Scientist: The target is an SbsA Ig-like domain-containing protein from Spirosoma telluris, and the site spans strands, loops and a little helix.

The target's sequence is: MIGMAPFENGAQSVSTSTSVVTLRFSQKMDTRYYSFGKGPLGIESMARVKRLLGFSEDAKSFSFELEVKPNQRCQLMIGSSFRNENGDRLKPYLIDFKTID

The starting nanobody is: QVQLQESGGGLVQAGGSLTLSCAVSGLTLSRYNMGWFRQAPGKEREFVAAIIYIGGSTYYTDSVKGRFTISRDNAKNTVFLQMNSLKPEDTAVYYCAAAANYSSDPYTIEENADYWGQGTQVTVSS

Modelled complex:
């Protein structure tokens, strides 16, 4: 199970000053694995990961820095390489939002 | 229009060296993960080496570790594969690939590749 911050998925007015996104997991994750991919709108709408900040000490969250441009529809697929310590894979989760000018 | 163009292949004796180049146009190399793959006749394409754009981490399949080096020159928009101590089993068509998707597992570059080159033949004679 996954959640995210600092904005709600589907937000239409995300500030371009927003740079760090944190994913939250319901279980302790295997910190060796992560993946991010394109959404259905393709590579032109893919949010670019500028920097990986990594897993939290308790391995229940993962943070990364986005590179976003103003006034764009942005997507990022959180992929199934993420997995818990038992090897159970994350169900792919689509992040979808719009930035404001 | 994105193009990946491999070069530097050829015939070389065992123990020799080759440098493969992958010249990239139509994208900014520093924003893509780049990989080299190879396919020998009658075999499945296999991962050789990858360079991840975040942090520049490099990965190699076990059979080439210590012999091959992947690198990139972002100013020239070119990825290189330095191949040393070549063996006949290195004979294959070598492909470069670019993937915007990120993964901790470099083998997923193949599944997620957005662009592929056309390949360059490397033949290592005994």
């Amino acid at each position: 199970m996954i959640g995210m911050a600092p904005f709600e998925n589907g937000a239409q007015s995300v500030s371009t000053s927003t740079s760090v996104v944190t994913l939250r997991f319901s279980q302790k994750m295997d910190t060796r694995y992560y993946s991010f991919g394109k959404g259905p709108l393709g590579i032109e709408s893919m949010a670019r990961v500028k920097r990986l900040l990594g897993f939290s000490e308790d391995a229940k969250s993962f943070s990364f820095e986005l590179e976003v441009k103003p006034n764009q529809r942005c997507q990022l697929m959180i992929g199934s390489s993420f997995r818990n310590e038992n090897g159970d894979r994350l169900k792919p989760y689509l992040i979808d939002f719009k930035t404001i000018d | 229009q994105v193009q990946l163009q491999e070069s530097g292949g050829g015939l070389v004796q065992a123990g020799g060296s080759l440098t493969l180049s992958c010249a990239v146009s139509g994208l900014t190399l520093s924003r893509y993960n780049m990989g080299w793959f190879r396919q020998a006749p009658g075999k499945e394409r296999e991962f050789v080496a990858a360079i991840i754009y975040i942090g520049g981490s490099t990965y190699y399949t076990d059979s080439v570790k210590g012999r091959f080096t992947i690198s990139r020159d972002n100013a020239k928009n070119t990825v290189f594969l330095q191949m040393n101590s070549l063996k006949p089993e290195d004979t294959a068509v070598y492909y470069c690939a670019a993937a915007a998707n990120y993964s901790s597992d470099p083998y997923t570059i193949e599944e997620n590749a957005d662009y592929w080159g056309q390949g360059t033949q490397v033949t290592v004679s005994s």

Colleague: Numbering runs sequentially along each chain. Every structure here, and every gain, loss or unchanged outcome, is computed rather than measured.

Scientist: What happens with arginine in place of Tyr102 and glutamine in place of Ser104, in the binder's CDR3?

Colleague: The variant scores below the starting design, which remains the parent. Neither has a reliably predicted placement, so contacts cannot explain why.

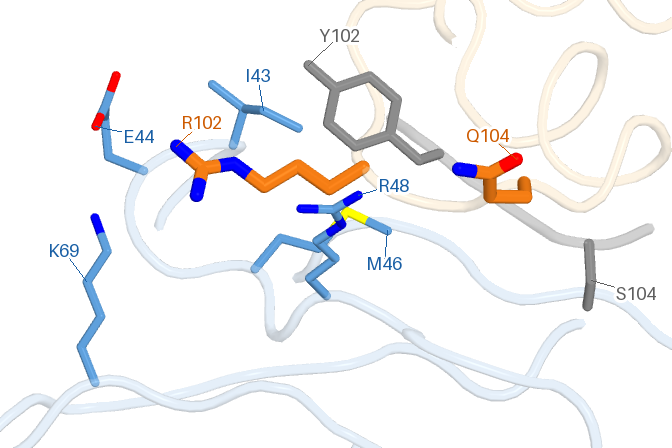
Arg102 and Gln104 (orange) near target Ile43, Met46 and Arg48 (blue), with the old side chains (gray) overlaid on the new pose. These views use one predicted model apiece and draw its polar contacts as dashes; some don't hold up in repeat predictions, and the text doesn't count them.

Scientist: And methionine in place of Ala100 with isoleucine in place of Asn101, also in CDR3?

Colleague: That pair is predicted to be damaging. Both add hydrophobic bulk, but the binder's position remains too uncertain to interpret.

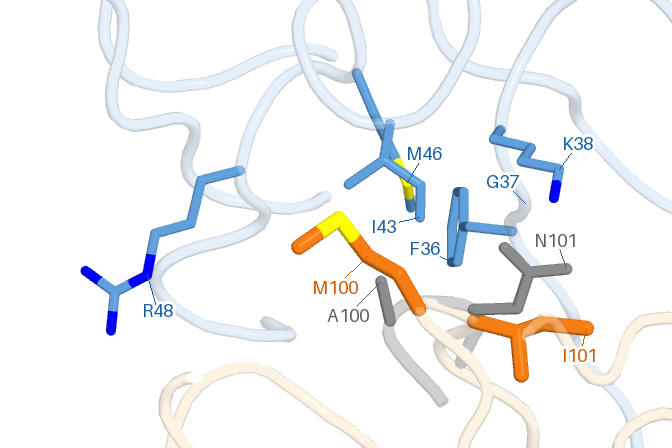
Met100 and Ile101 near target Gly37, Lys38 and Met46.

Scientist: What about asparagine in place of nearby Ser103?

Colleague: It is predicted to be tolerated, without displacing the parent. One small polar residue replaces another, and the docking stays unresolved.

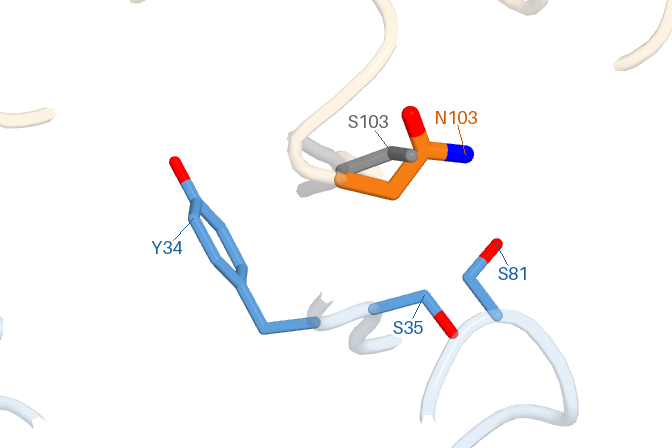
Asparagine replacing Ser103 near target Tyr34, Ser35 and Ser81.

Scientist: Proline in place of Tyr32 in CDR1, with glycine in place of Ser104?

Colleague: This comes out behind in the prediction. Both can alter loop shape, though there are no dependable contacts to consult.

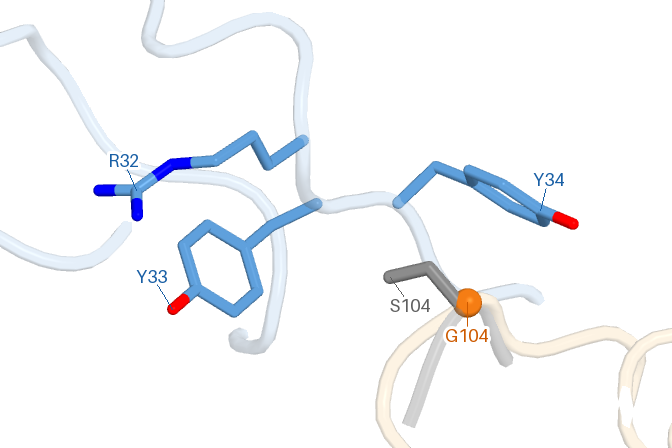
Glycine replacing Ser104 near target Arg32, Tyr33 and Tyr34.

Scientist: How about aspartate in place of Arg31 in CDR1, with phenylalanine in place of Tyr102?

Colleague: That scores above the parent and replaces it. A credible pose now appears, with Asp31's backbone hydrogen-bonded to target Arg48. Phe102 rests against target Tyr34, Phe36, Val49 and Leu52, and pairs backbones with Phe36. Removing a positive charge near this basic stretch may help, but neither substitution is isolated.

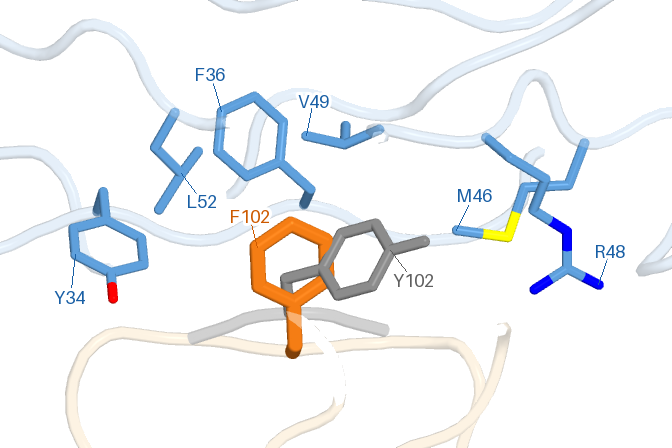
Phenylalanine replacing Tyr102 among target Tyr34, Phe36, Val49 and Leu52.

Scientist: Glutamate in place of Asp114, in CDR3?

Colleague: It is predicted to be damaging. The salt bridge to target Lys38 survives, but contact with Ile43 goes. Binder Tyr32 and Tyr53 also lose their respective hydrogen bonds to target Arg48 and the Val49 backbone, suggesting that the longer acid shifts the fit.

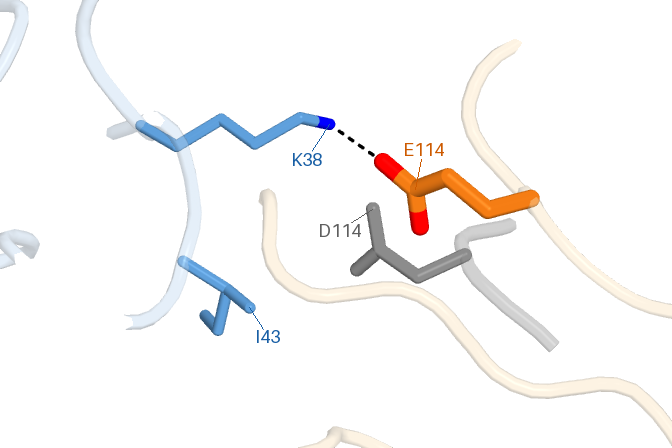
Glutamate replacing Asp114 near target Lys38 and Ile43.

Scientist: What does valine in place of Tyr32 do?

Colleague: It scores about level, and the parent stays. Tyrosine's contact with target Ile43 and hydrogen bond to Arg48 disappear, as does binder Asp31's bond to Arg48. The contacts don't explain why this costs so little.

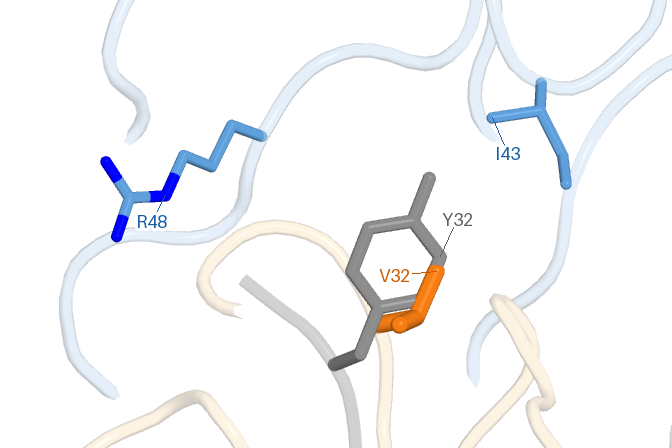
Valine replacing Tyr32 near target Ile43 and Arg48.

Scientist: And methionine in place of Ser104 with phenylalanine in place of Tyr115, both in CDR3?

Colleague: The variant comes out behind in the prediction, with its placement uncertain. In the parent, Ser104 hydrogen-bonds to the target backbone at Arg32 and Tyr34 and nestles against Tyr33 and Tyr34, while Tyr115 only grazes target Ile43. Losing serine seems the likelier cause.

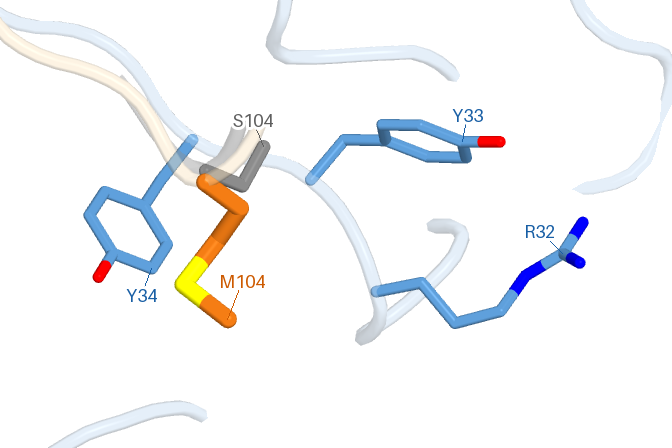
Methionine replacing Ser104 near target Arg32, Tyr33 and Tyr34.

Scientist: Glycine in place of Ser104 alone?

Colleague: That scores below the parent, and the pose becomes unreliable. Glycine removes the hydroxyl and loosens the chain, either of which could undermine pairing with the target backbone.

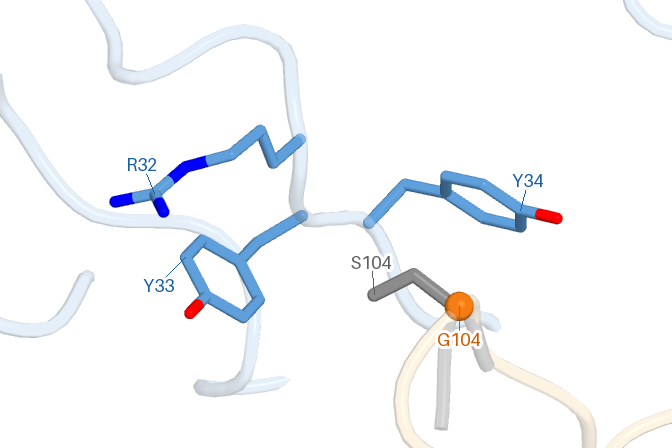
Glycine replacing Ser104 beside target Arg32, Tyr33 and Tyr34.

Scientist: What about arginine in place of Tyr53 in CDR2, with tyrosine in place of Phe102?

Colleague: Together they are predicted to be severely damaging, leaving no trustworthy pose. The parent's Tyr53 hydrogen-bonds to the backbone of target Val49, and its Phe102 covers the neighboring hydrophobic patch. Arginine might be repelled near target Lys50, but this variant cannot separate the substitutions.

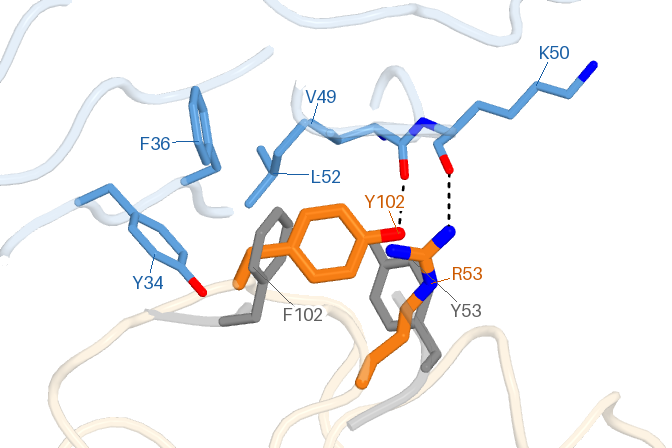
Arg53 and Tyr102 near target Tyr34, Phe36, Val49 and Lys50.

Scientist: Aspartate in place of Tyr32?

Colleague: It scores below the parent, and the docking becomes doubtful. Valine also gave up the contacts with target Ile43 and Arg48 yet was tolerated, so the trouble may be a charge beside hydrophobic Ile43.

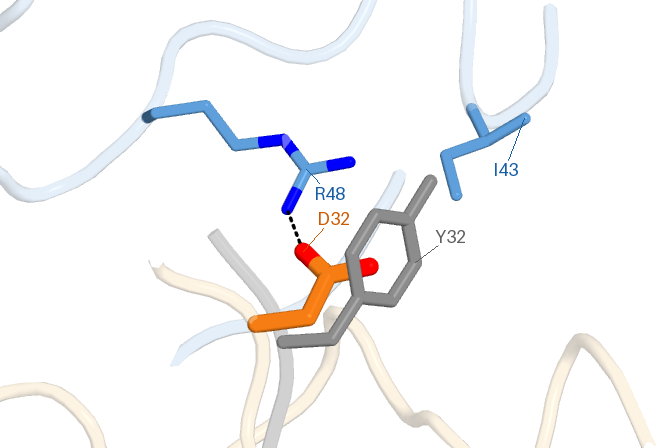
Aspartate replacing Tyr32 near target Ile43 and Arg48.

Scientist: How do tyrosine in place of Asp31 and arginine in place of Ser104 fare?

Colleague: They come out behind in the prediction. Tyr31 trades the backbone bond to target Arg48 for packing against Arg48 and Glu67 and a hydrogen bond to Glu67. Arg104 keeps the bond to target Arg32 and backbone pairing with Tyr34, but loses Tyr33 and serine's side-chain bond to the Tyr34 backbone. Either substitution could be responsible.

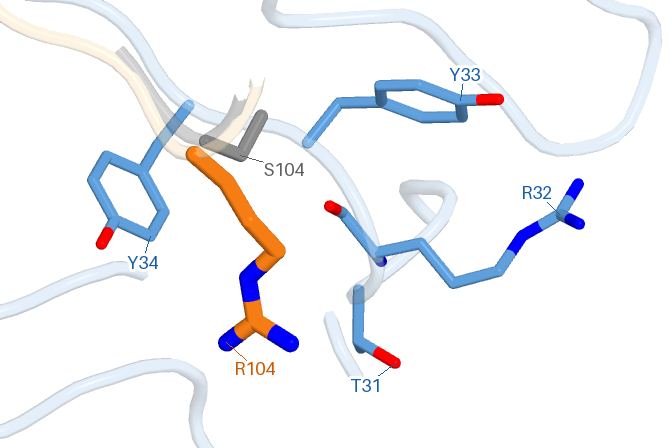
Arginine replacing Ser104 near target Arg32, Tyr33 and Tyr34.

Scientist: And arginine in place of Ile52 in CDR2, with asparagine in place of Ser103?

Colleague: The pair is predicted to be advantageous and is carried forward. Ile52 had no lasting contact, whereas Arg52 hydrogen-bonds to target Tyr34. Asn103 lies against target Ser35 as serine did, while binder Ser104 loses its bond to target Arg32. Asparagine's earlier neutrality hints at a role for arginine, but that involved a different parent.

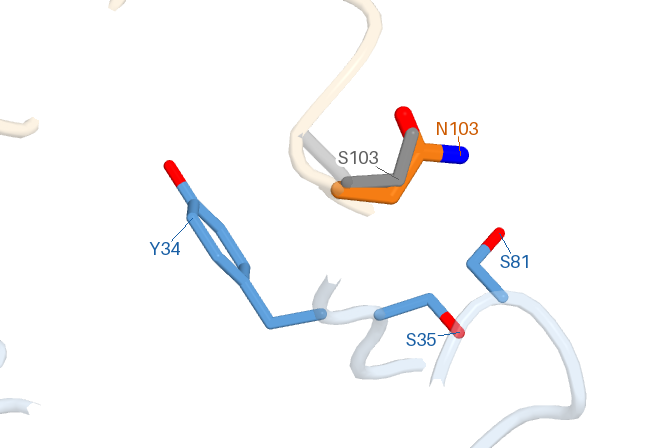
Asparagine replacing Ser103 beside target Tyr34, Ser35 and Ser81.

Scientist: What about tyrosine in place of Phe102 alone?

Colleague: It comes out far ahead in the prediction and becomes the parent. The ring keeps target Tyr34 and Leu52 and gives up packing with Phe36 and Val49, while backbone pairing with Phe36 persists. Binder Asn103 gains a hydrogen bond to target Ser81, and binder Tyr32 leaves target Ile43.

The more polar ring may seat the loop differently, though the contacts hardly explain so large a gain. In hindsight, this points to Asp31 for the earlier gain with Phe102, and to Arg53 for the loss with Tyr102, although the parents differ.

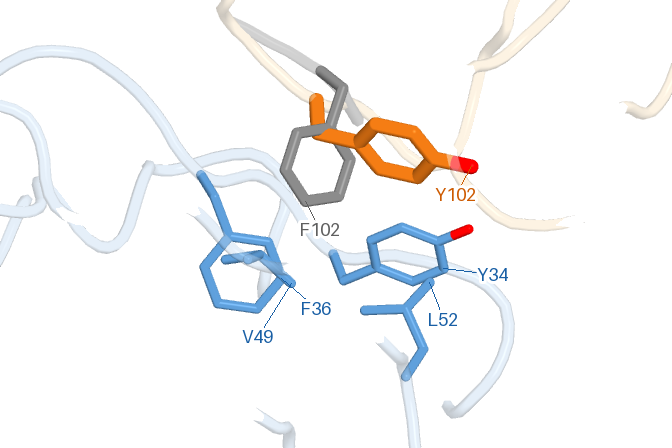
Tyrosine replacing Phe102 among target Tyr34, Phe36, Val49 and Leu52.

Scientist: Asparagine in place of both Ser104 and Tyr115?

Colleague: That scores far below the parent. Asn104 retains serine's contacts and adds a bond to the backbone of target Arg32, but Asn115 abandons target Ile43. Binder Tyr32 shifts onto Ile43 and lets go of target Arg48. Losing the ring at 115 may therefore unsettle CDR1 too.

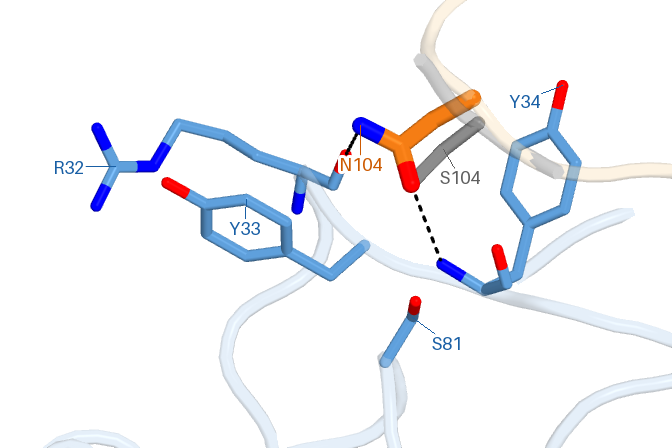
Asparagine replacing Ser104 near target Arg32, Tyr33, Tyr34 and Ser81.

Scientist: And lysine in place of Arg52 with glutamate in place of Ser104?

Colleague: This is predicted to be highly damaging. Arg52 only brushes target Tyr34 in this parent, and lysine makes no stable contact. Glu104 still touches target Tyr33 and Tyr34 but loses the backbone pairing. Binder Tyr32 shifts its packing from target Arg48 to Ile43, Tyr53 loses its bond to target Val49, and Ile54 leaves target Lys50, suggesting widespread disturbance.

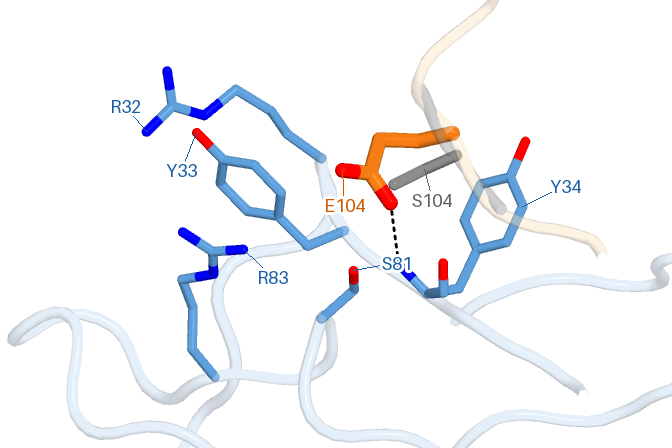
Glutamate replacing Ser104 near target Tyr33, Tyr34, Ser81 and Arg83.

Scientist: Which design is best overall?

Colleague: The one carrying Asp31, Arg52 and Asn103, with Tyr102 restored. It scores far above the start and has a confidently predicted interface.

Its sequence is: QVQLQESGGGLVQAGGSLTLSCAVSGLTLSDYNMGWFRQAPGKEREFVAAIRYIGGSTYYTDSVKGRFTISRDNAKNTVFLQMNSLKPEDTAVYYCAAAANYNSDPYTIEENADYWGQGTQVTVSS

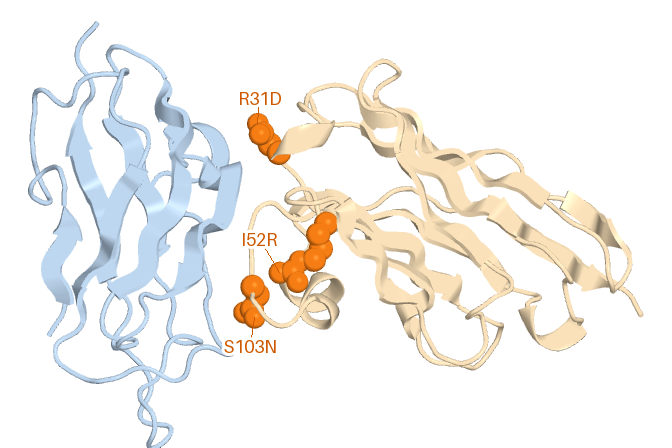
The final complex, with the target pale blue, the binder pale orange and side chains differing from the start as orange spheres.

Scientist: So what does this target want from a binder?

Colleague: The predictions favor a CDR3 that pairs backbones with target Tyr34 and Phe36, using tyrosine at 102 and a small serine at 104. Around them, Asn101 hydrogen-bonds to target Lys38 and Asn103 to target Ser81, while Ala100 meets target Met46. A short acid at 114 suits Lys38, and an aromatic ring at 115 covers target Ile43.

Along the target's basic strand, they favor Asp31 forming a salt bridge with target Lys50, Tyr53 bonding to the Val49 backbone, and hydrophobic Ile54 lying along Val49 to Leu52. Binder position 32 accepts tyrosine or valine. They disfavor aspartate at 32, a longer acid at 114 and glycine at 104. Larger residues at 104 and arginine at 53 also look worth avoiding, though that evidence comes only from paired substitutions.